Biochemist: The target is beta-L-arabinobiosidase (hypBA2) from Bifidobacterium longum subsp. longum: TNVDSASKSTTNVAKDADVTGTTYAEKDTNYPAKNAVDGKTVMESFWGTKGSENKTDTLNIKFKDGKQKIDDIRLYFYQSSSSQTISGYAEPANYKLEYQKDDGTWAPIADQVRTPNYAGANYNRIQFTPVETTTIRVTFTPQAGMAVGVKEIEAYNT

The starting antibody Fv, numbered sequentially along each chain, is: VH: QVQLVQSGAEVKKPGASVKVSCKAFGYTFTGHYLHWVRQAPGQGLEWVGWINPNSGDTNYAQKFQGRVTMTRDTSISTAYMELSRLRSDDTAVYYCARVRWGYDAFDIWGQGTMVTVSS VL: DIQMTQSPSSVSASVGDRVTIACRASQSISSYLNWYQQRPGKAPQLLIYYASSLQSGVPSRFSGSGSGTDFTLTINSLQPEDFATYYCQQSYYTPWTFGGGTKLEIK

The two are predicted to dock like this:
């Protein structure tokens, strides 16, 4: 689950975000990008990249309520080691987090502390010096021969 | 002051093992990957592998699989790289380097540890 | 793995010269390209990150440019302390890889 009950008093600003800038959706739309922002972390509700011929794919998250101050992102990956395995999906080999500046250009989110610092576990928590932005994006490099699934991305101001 | 301080130079015979230490100062040790990079005399930089100091998970370059073991002791903020079955072509300076996530760059390097393997 | 090709492998230049070092990636790495300076007998030090951003404390005579596959490090008004070997390194794809280095000799 995405709950840290001792510290949670903030709203997930990524929920129901506009994901139309996302670079890929599965050909048959079984795992559309909106699944990554629907508030559900179940194994059948994820954005999937199976069938992509891109070397990387980018999930684009434009916040529903406009510009937000954020300092905490949580990523929930489809886990290849779970008891509910769907063929061809595994955690990514790497991911990049970027935010959109006021002039429309992109910059890396600097000074990240990742917990854990590999893609996996219950979820990946990324803490950083706060940024103010309307839009974040995450670019994934898949493991060789695999596709990436993202069950949920959350963003907080903690 | 943020720094990485490595153990001193080692001279080893072929077939032996070496264990190099890298102690972190001035930052949260478990919040950053540590990479090991080596440099043979007069040559470029060669990646050896990384360790996640929080979990202990590792990833090694294919060339070193089966010969390298990376560990850490979080109570003293120290990472270790052990290389076994040494050969003369393992002679190199071995560096530890901290990753700063975001730009994904090696922002802090240890001073290096010379390992000489000679018969 | 991504191959990083640096050119030239060495260059001799005079104090005050402008020096340009090239780095080419075997496939696009966006702007995740870092430059390191290694003085003789010392560890490498981060010089430029994300293609063009100067690390804190690095003189403004250093600049980086490029994106995708073709990147350039430029040193304007070369100084005696710039004698070093320069390495590029991509951090977009795992495993991260280095260029072969460019040795800069000052006359």
């Amino acid at each position: 689950t995405n709950v840290d009950s001792a510290s949670k008093s903030t709203t997930n600003v990524a929920k129901d975000a506009d994901v139309t800038g996302t670079t890929y959706a599965e050909k048959d739309t079984n795992y559309p990008a909106k699944n990554a922002v629907d508030g559900k972390t179940v194994m059948e509700s994820f954005w999937g990249t199976k069938g992509s011929e891109n070397k990387t794919d980018t999930l684009n998250i434009k916040f529903k309520d406009g510009k937000q101050k954020i300092d905490d992102i949580r990523l929930y990956f489809y886990q290849s080691s779970s008891s509910q395995t769907i063929s061809g999906y595994a955690e990514p080999a790497n991911y990049k987090l970027e935010y959109q500046k006021d002039d429309g250009t992109w910059a890396p989110i600097a000074d990240q502390v990742r917990t854990p610092n590999y893609a996996g576990a219950n979820y990946n928590r990324i803490q950083f010096t706060p940024v103010e932005t309307t839009t974040i994006r995450v670019t994934f490099t898949p493991q060789a021969g695999m596709a990436v699934g993202v069950k949920e991305i959350e963003a907080y101001n903690t | 002051q943020v720094q990485l301080v490595q153990s001193g130079a080692e001279v080893k015979k072929p077939g032996a093992s070496v264990k190099v230490s890298c102690k972190a100062f001035g930052y949260t040790f478990t919040g950053h990957y540590l990479h090991w990079v080596r440099q043979a005399p007069g040559q470029g930089l060669e990646w050896v592998g990384w360790i996640n100091p929080n979990s202990g998970d590792t990833n090694y370059a294919q060339k070193f699989q089966g010969r390298v073991t990376m560990t850490r002791d979080t109570s003293i903020s120290t990472a270790y790289m052990e290389l076994s079955r040494l050969r003369s072509d393992d002679t190199a300076v071995y560096y530890c380097a901290r990753v700063r996530w975001g730009y994904d760059a090696f922002d802090i390097w240890g001073q290096g540890t010379m390992v000489t393997v000679s018969s | 793995d991504i191959q990083m090709t640096q050119s030239p492998s060495s260059v001799s230049a005079s104090v005050g010269d402008r020096v340009t070092i090239a780095c080419r990636a075997s496939q696009s790495i966006s702007s995740y390209l870092n430059w390191y300076q290694q003085r003789p007998g010392k560890a490498p030090q981060l010089l430029i990150y994300y293609a063009s951003s100067l690390q804190s404390g690095v003189p403004s005579r250093f600049s980086g440019s490029g994106s995708g596959t073709d990147f350039t490090l430029t040193i304007n008004s070369l100084q005696p302390e710039d004698f070093a070997t320069y390495y590029c390194q991509q951090s977009y794809y795992t495993p991260w890889t280095f260029g072969g280095g460019t040795k800069l000799e000052i006359k």

Structural biologist: Every structure and binding effect we discuss is predicted, not measured.

Biochemist: With H: and L: marking the antibody's heavy and light chains, and target residues unprefixed, does L:Y50A + L:T94F strengthen binding?

Structural biologist: Yes, stronger binding is predicted. The starting antibody has no reliable placement, whereas now L:Ala50 rests against Pro108, plausibly because a small nonpolar group suits that ring. L:Phe94 finds no lasting contact, but neither change is isolated. This becomes the current lead.

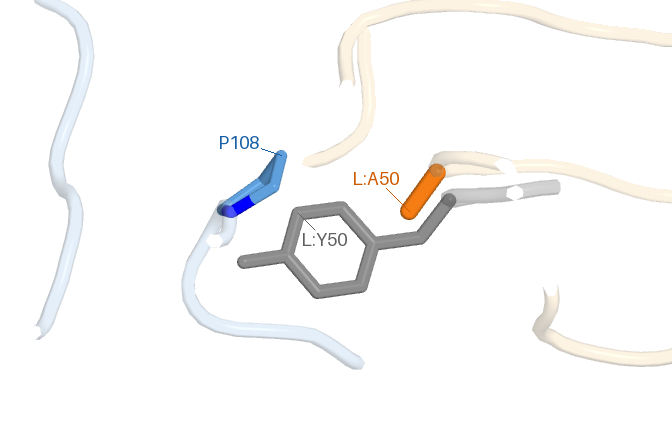
L:Y50A near Pro108, with the old binder overlaid on the new pose; close-ups show old side chains gray, new ones orange and target residues blue. Throughout, dashed lines are the polar contacts of just the one model drawn; a bond that most other predictions lack is treated as absent in the text.

Biochemist: I only have budget for improvements. Does L:Y32W + L:F94T qualify?

Structural biologist: It doesn't; predicted binding is about flat. Like tyrosine, L:Trp32 lies against Lys96, Glu98 and Pro108. It adds a hydrogen bond to Glu98, and H:Trp101 gains one to the Asn117 backbone, without evident benefit. L:Thr94 stays unengaged.

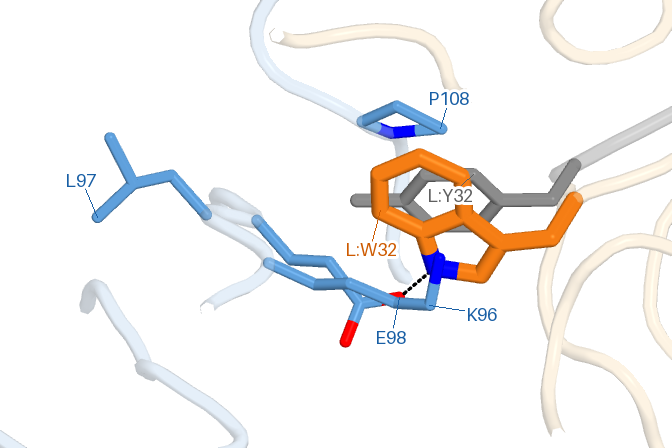
L:Y32W with Lys96, Glu98 and Pro108.

Biochemist: What's your best estimate for L:F94T + L:W96Y: stronger, weaker or preserved binding?

Structural biologist: Much weaker, by this estimate. Neither original residue steadily touches the target, yet the variant cannot be placed reliably. The contacts don't explain why.

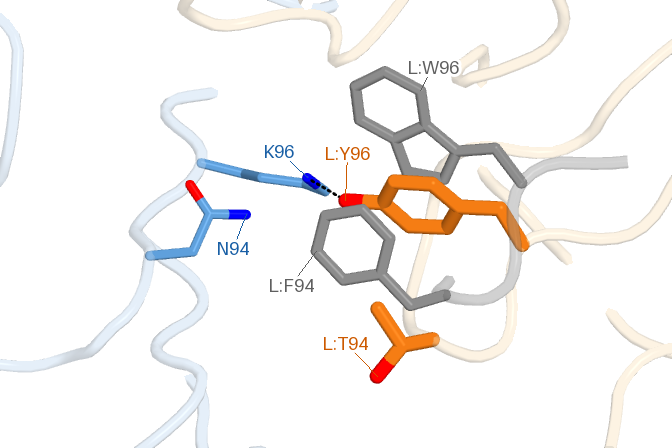
L:F94T + L:W96Y with Asn94 and Lys96.

Biochemist: Would L:S28Y + L:F94T bind any differently from the current lead?

Structural biologist: Essentially no differently, as modelled. Both positions gain hydrogen bonds, L:Tyr28 to Arg137 and the L:Thr94 backbone to Lys55, and the heavy chain adds contacts. However, L:Ala50 leaves Pro108 and H:Asn54 leaves Tyr118, so gains and losses may cancel.

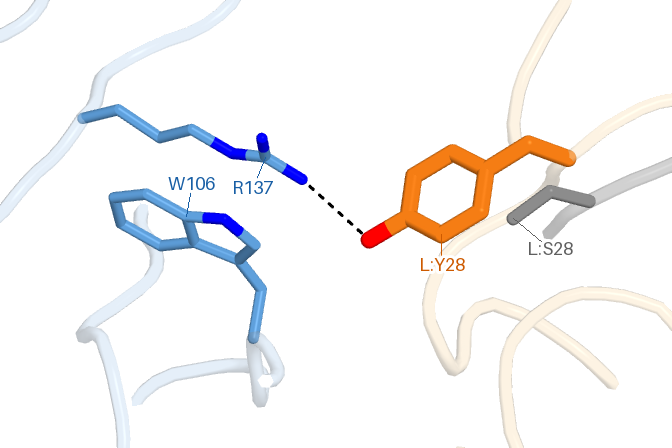
L:S28Y with Trp106 and Arg137.

Biochemist: Does L:A50D + L:F94T bring stronger binding?

Structural biologist: No, predicted binding weakens sharply, and no dependable pose remains. Aspartate probably suits Pro108 less than alanine does, since burying a charge against a nonpolar ring is costly, although L:Thr94 may contribute.

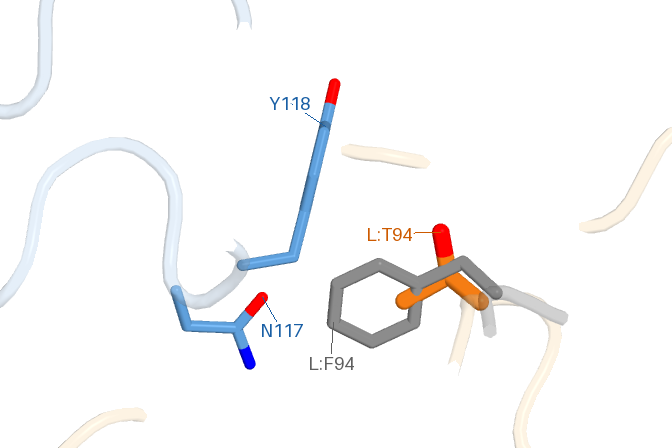
L:F94T with Asn117 and Tyr118, the old binder overlaid on the new pose.

Biochemist: Does L:F94R alone earn a place in my budget?

Structural biologist: It doesn't; computed binding falls steeply and the placement becomes uncertain. L:Phe94 has no persistent contact to lose. Perhaps a long, positive side chain is unwelcome in a loop near Lys55 and Lys96.

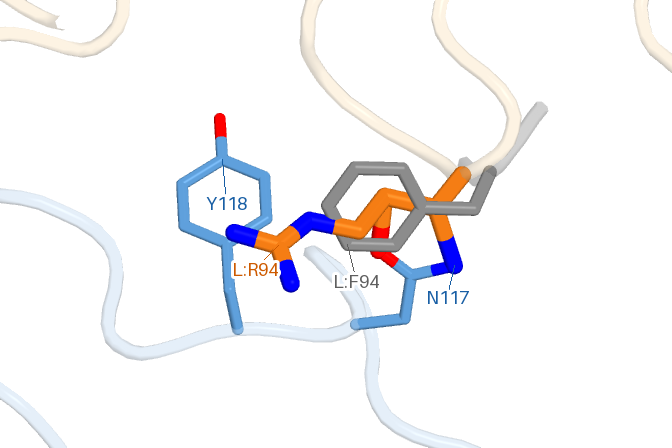
L:F94R with Asn117 and Tyr118, the old binder overlaid on the new pose.

Biochemist: Would you estimate that L:Y92W + L:W96Y strengthens, weakens or preserves binding?

Structural biologist: Strengthens it greatly, by this estimate. L:Trp92 retains tyrosine's packing against Lys96, adds a backbone hydrogen bond to it, and reaches Thr139, plausibly through its larger ring. L:Tyr96 only grazes Asn94 and Lys96. H:Tyr103 gains hydrogen bonds to the Ile109 and Asp111 backbones, while H:Asp104 loses its salt bridge with Lys96. Both changes enter the current lead and share the credit.

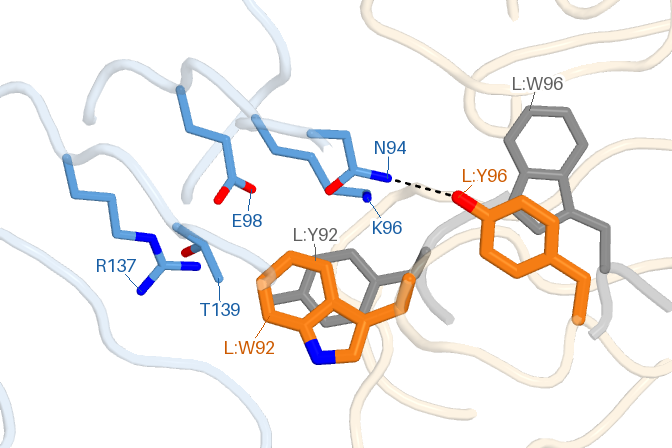
L:Y92W + L:W96Y with Asn94, Lys96 and Thr139.

Biochemist: Would L:W92Y + L:F94Y alter binding?

Structural biologist: Yes, it is predicted to be far weaker, with no trustworthy pose. The current lead sets L:Trp92 against Lys96 and Thr139, and L:Phe94 now meets Thr141. Shrinking one ring or adding a hydroxyl to the other could disturb that fit.

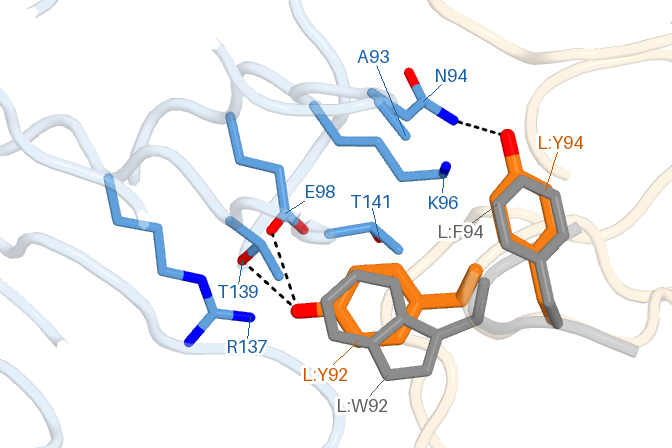
L:W92Y + L:F94Y with Lys96, Thr139 and Thr141.

Biochemist: Does H:G102A + L:S53R + L:F94Y outdo the current lead?

Structural biologist: No, modelled binding weakens. H:Ala102 settles against Gln112, which glycine only brushes; L:Arg53 gains a salt bridge with Asp111; and L:Tyr94 keeps Thr141 while hydrogen-bonding to Asn94. But H:Asp57 approaches the similarly negative Glu91, H:Trp101 leaves Tyr118 and H:Tyr103 leaves Pro108. Those costs may outweigh the additions.

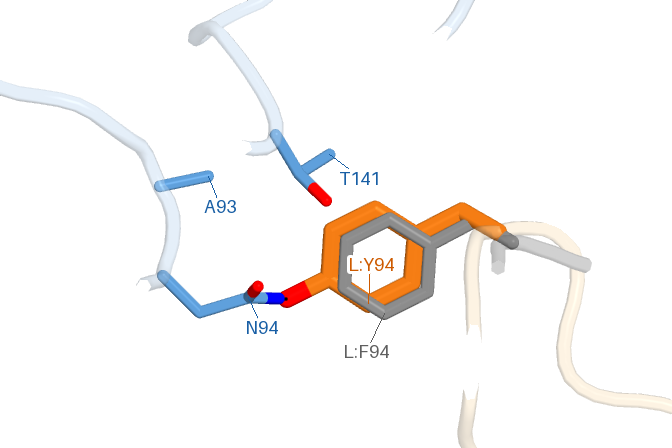
L:F94Y with Ala93, Asn94 and Thr141.

Biochemist: Is H:W101H an improvement worth paying for?

Structural biologist: It is; predicted binding goes up. Histidine sits against Asn117 and Tyr118, as tryptophan does. Its smaller ring may let neighbours settle closer: H:His32 gains a hydrogen bond to Asn117, and H:Tyr103 trades Pro108 for packing against Gln112 and bonding to its backbone. The current lead takes this change.

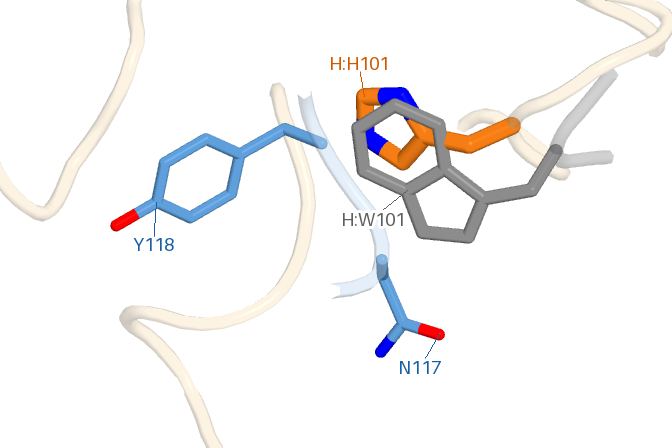
H:W101H with Asn117 and Tyr118.

Biochemist: What's your estimate for H:H101W + L:F94T + L:Y96W?

Structural biologist: Binding weakens greatly, by this estimate. L:Thr94 loses the Thr141 contact, L:Trp96 loses the hydrogen bond tyrosine now makes to Asn94, and H:Trp101 exchanges Tyr118 for Arg114. New salt bridges, H:Arg100 to Asp111 and H:Asp104 to Lys96, apparently cannot compensate.

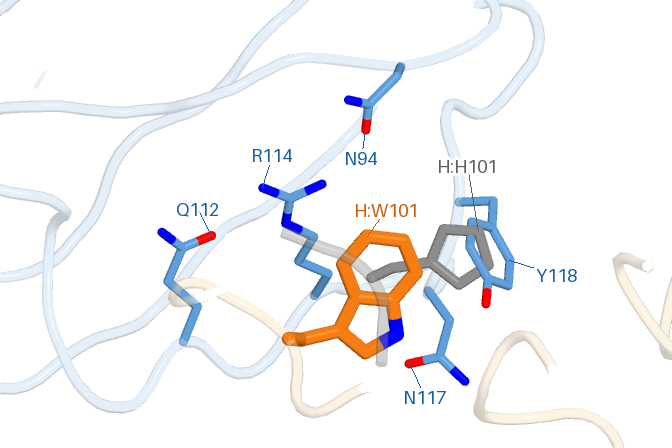
H:H101W with Arg114, Asn117 and Tyr118.

Biochemist: Would H:H32Y + H:Y33F make any difference to binding?

Structural biologist: Essentially none is predicted. H:Tyr32 preserves histidine's packing and hydrogen bond with Asn117. H:Phe33 stays against Tyr118 but cannot bond to the Ala93 backbone, suggesting that the ring matters more there than the hydroxyl.

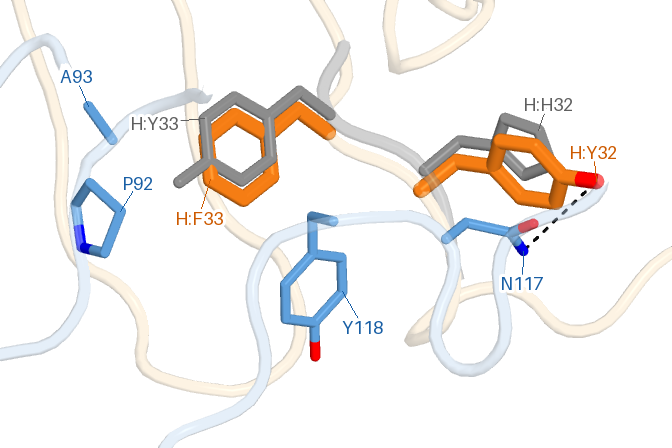
H:H32Y + H:Y33F with Ala93, Asn117 and Tyr118.

Biochemist: Does H:H32Y + H:N52H + L:F94Y give stronger binding?

Structural biologist: No, weaker binding is expected. H:His52 presses against Tyr118, which asparagine only skims, and hydrogen-bonds to Asn117, but H:Tyr32 loses Asn117 and H:His101 loses Tyr118. L:Tyr94 again bonds to Asn94 while H:Asp57 nears Glu91. That recurrence suggests an unfavorable shift, though no trial isolates L:F94Y.

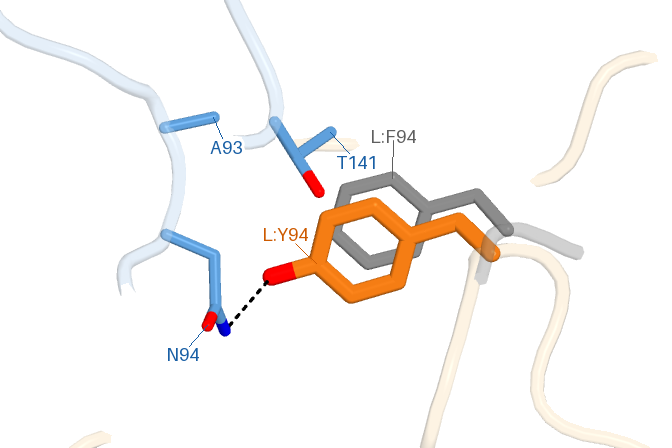
L:F94Y beside Ala93, Asn94 and Thr141.

Biochemist: Does H:G31S + H:G102A qualify for my budget?

Structural biologist: It doesn't; computed binding is roughly level. H:Ser31 keeps glycine's backbone hydrogen bond to Asn117, which needs no side chain. H:Ala102 firms up glancing contacts with Gln112 and Arg114, perhaps offset by lost hydrogen bonds from H:His32 to Asn117 and H:Asn54 to Tyr118.

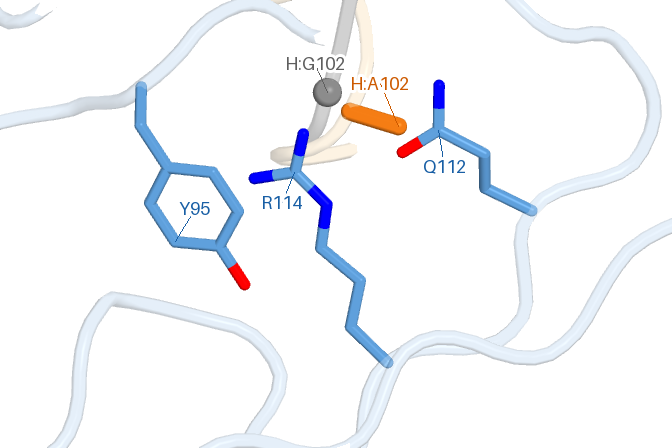
H:G102A with Tyr95, Gln112 and Arg114.

Biochemist: Do you expect H:H101Y + H:D104R to strengthen, weaken or preserve binding?

Structural biologist: Weaken it greatly, by this estimate, and the pose changes. H:Tyr101 moves from Asn117 and Tyr118 to Ala90, Gln143 and Met146. H:Arg104 replaces aspartate's hydrogen bond to Asn94 with a Glu91 salt bridge and contacts with Tyr118 and Ala119. Added bulk and reversed charge may not fit the previous arrangement.

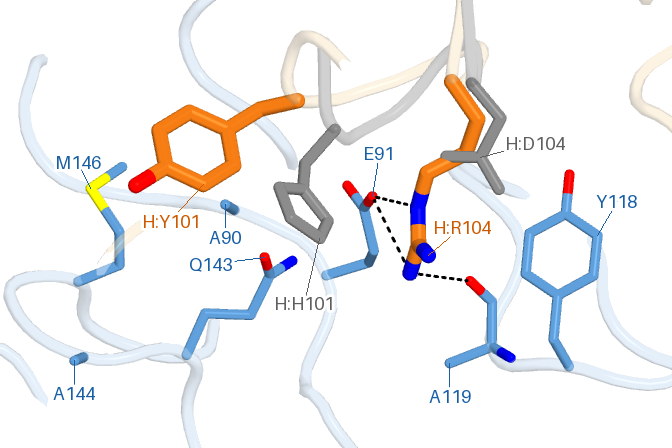
H:H101Y + H:D104R with Glu91, Tyr118, Gln143 and Met146, the old binder overlaid on the new pose.

Biochemist: Which design comes out best overall?

Structural biologist: The one carrying H:W101H + L:Y50A + L:Y92W + L:T94F + L:W96Y, with a confidently modelled interface and far stronger predicted binding than the start: VH: QVQLVQSGAEVKKPGASVKVSCKAFGYTFTGHYLHWVRQAPGQGLEWVGWINPNSGDTNYAQKFQGRVTMTRDTSISTAYMELSRLRSDDTAVYYCARVRHGYDAFDIWGQGTMVTVSS VL: DIQMTQSPSSVSASVGDRVTIACRASQSISSYLNWYQQRPGKAPQLLIYAASSLQSGVPSRFSGSGSGTDFTLTINSLQPEDFATYYCQQSWYFPYTFGGGTKLEIK

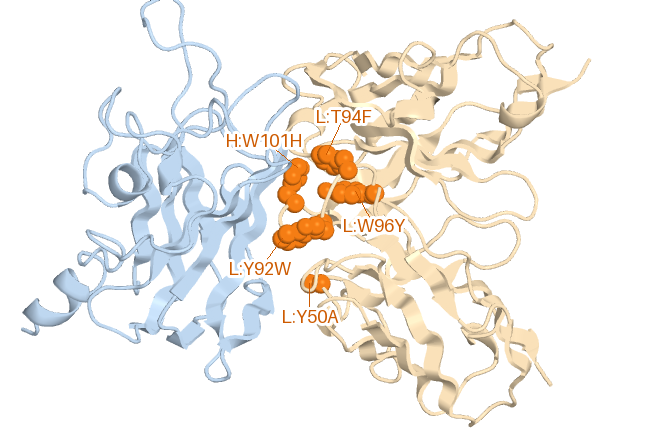
The whole final complex, with the target pale blue, the binder pale orange and side chains differing from the start as orange spheres.

Biochemist: So what does this target want from a binder?

Structural biologist: The predictions favor close ring packing supported by hydrogen bonds. In the light chain, that means aromatics across the target's strands: L:Trp92 against Lys96 and Thr139, L:Phe94 against Thr141, and L:Tyr32 over Lys96 and Glu98. L:Tyr96 bonds to Asn94, though it fares well only alongside L:Trp92. Small, nonpolar L:Ala50 suits Pro108.

In the heavy chain, they favor compact H:His101 against the Asn117 and Tyr118 loop, supported by the rings of H:His32 and H:Tyr33. H:Tyr103 hydrogen-bonds to the backbone of Ile109, Asp111 and Gln112, and H:Asp104 to Asn94.

They disfavor arginine in place of L:Phe94, and the combinations containing L:A50D, L:F94Y or H:H101Y + H:D104R. They also caution against bringing H:Asp57 near Glu91, or gaining salt bridges at the expense of existing packing.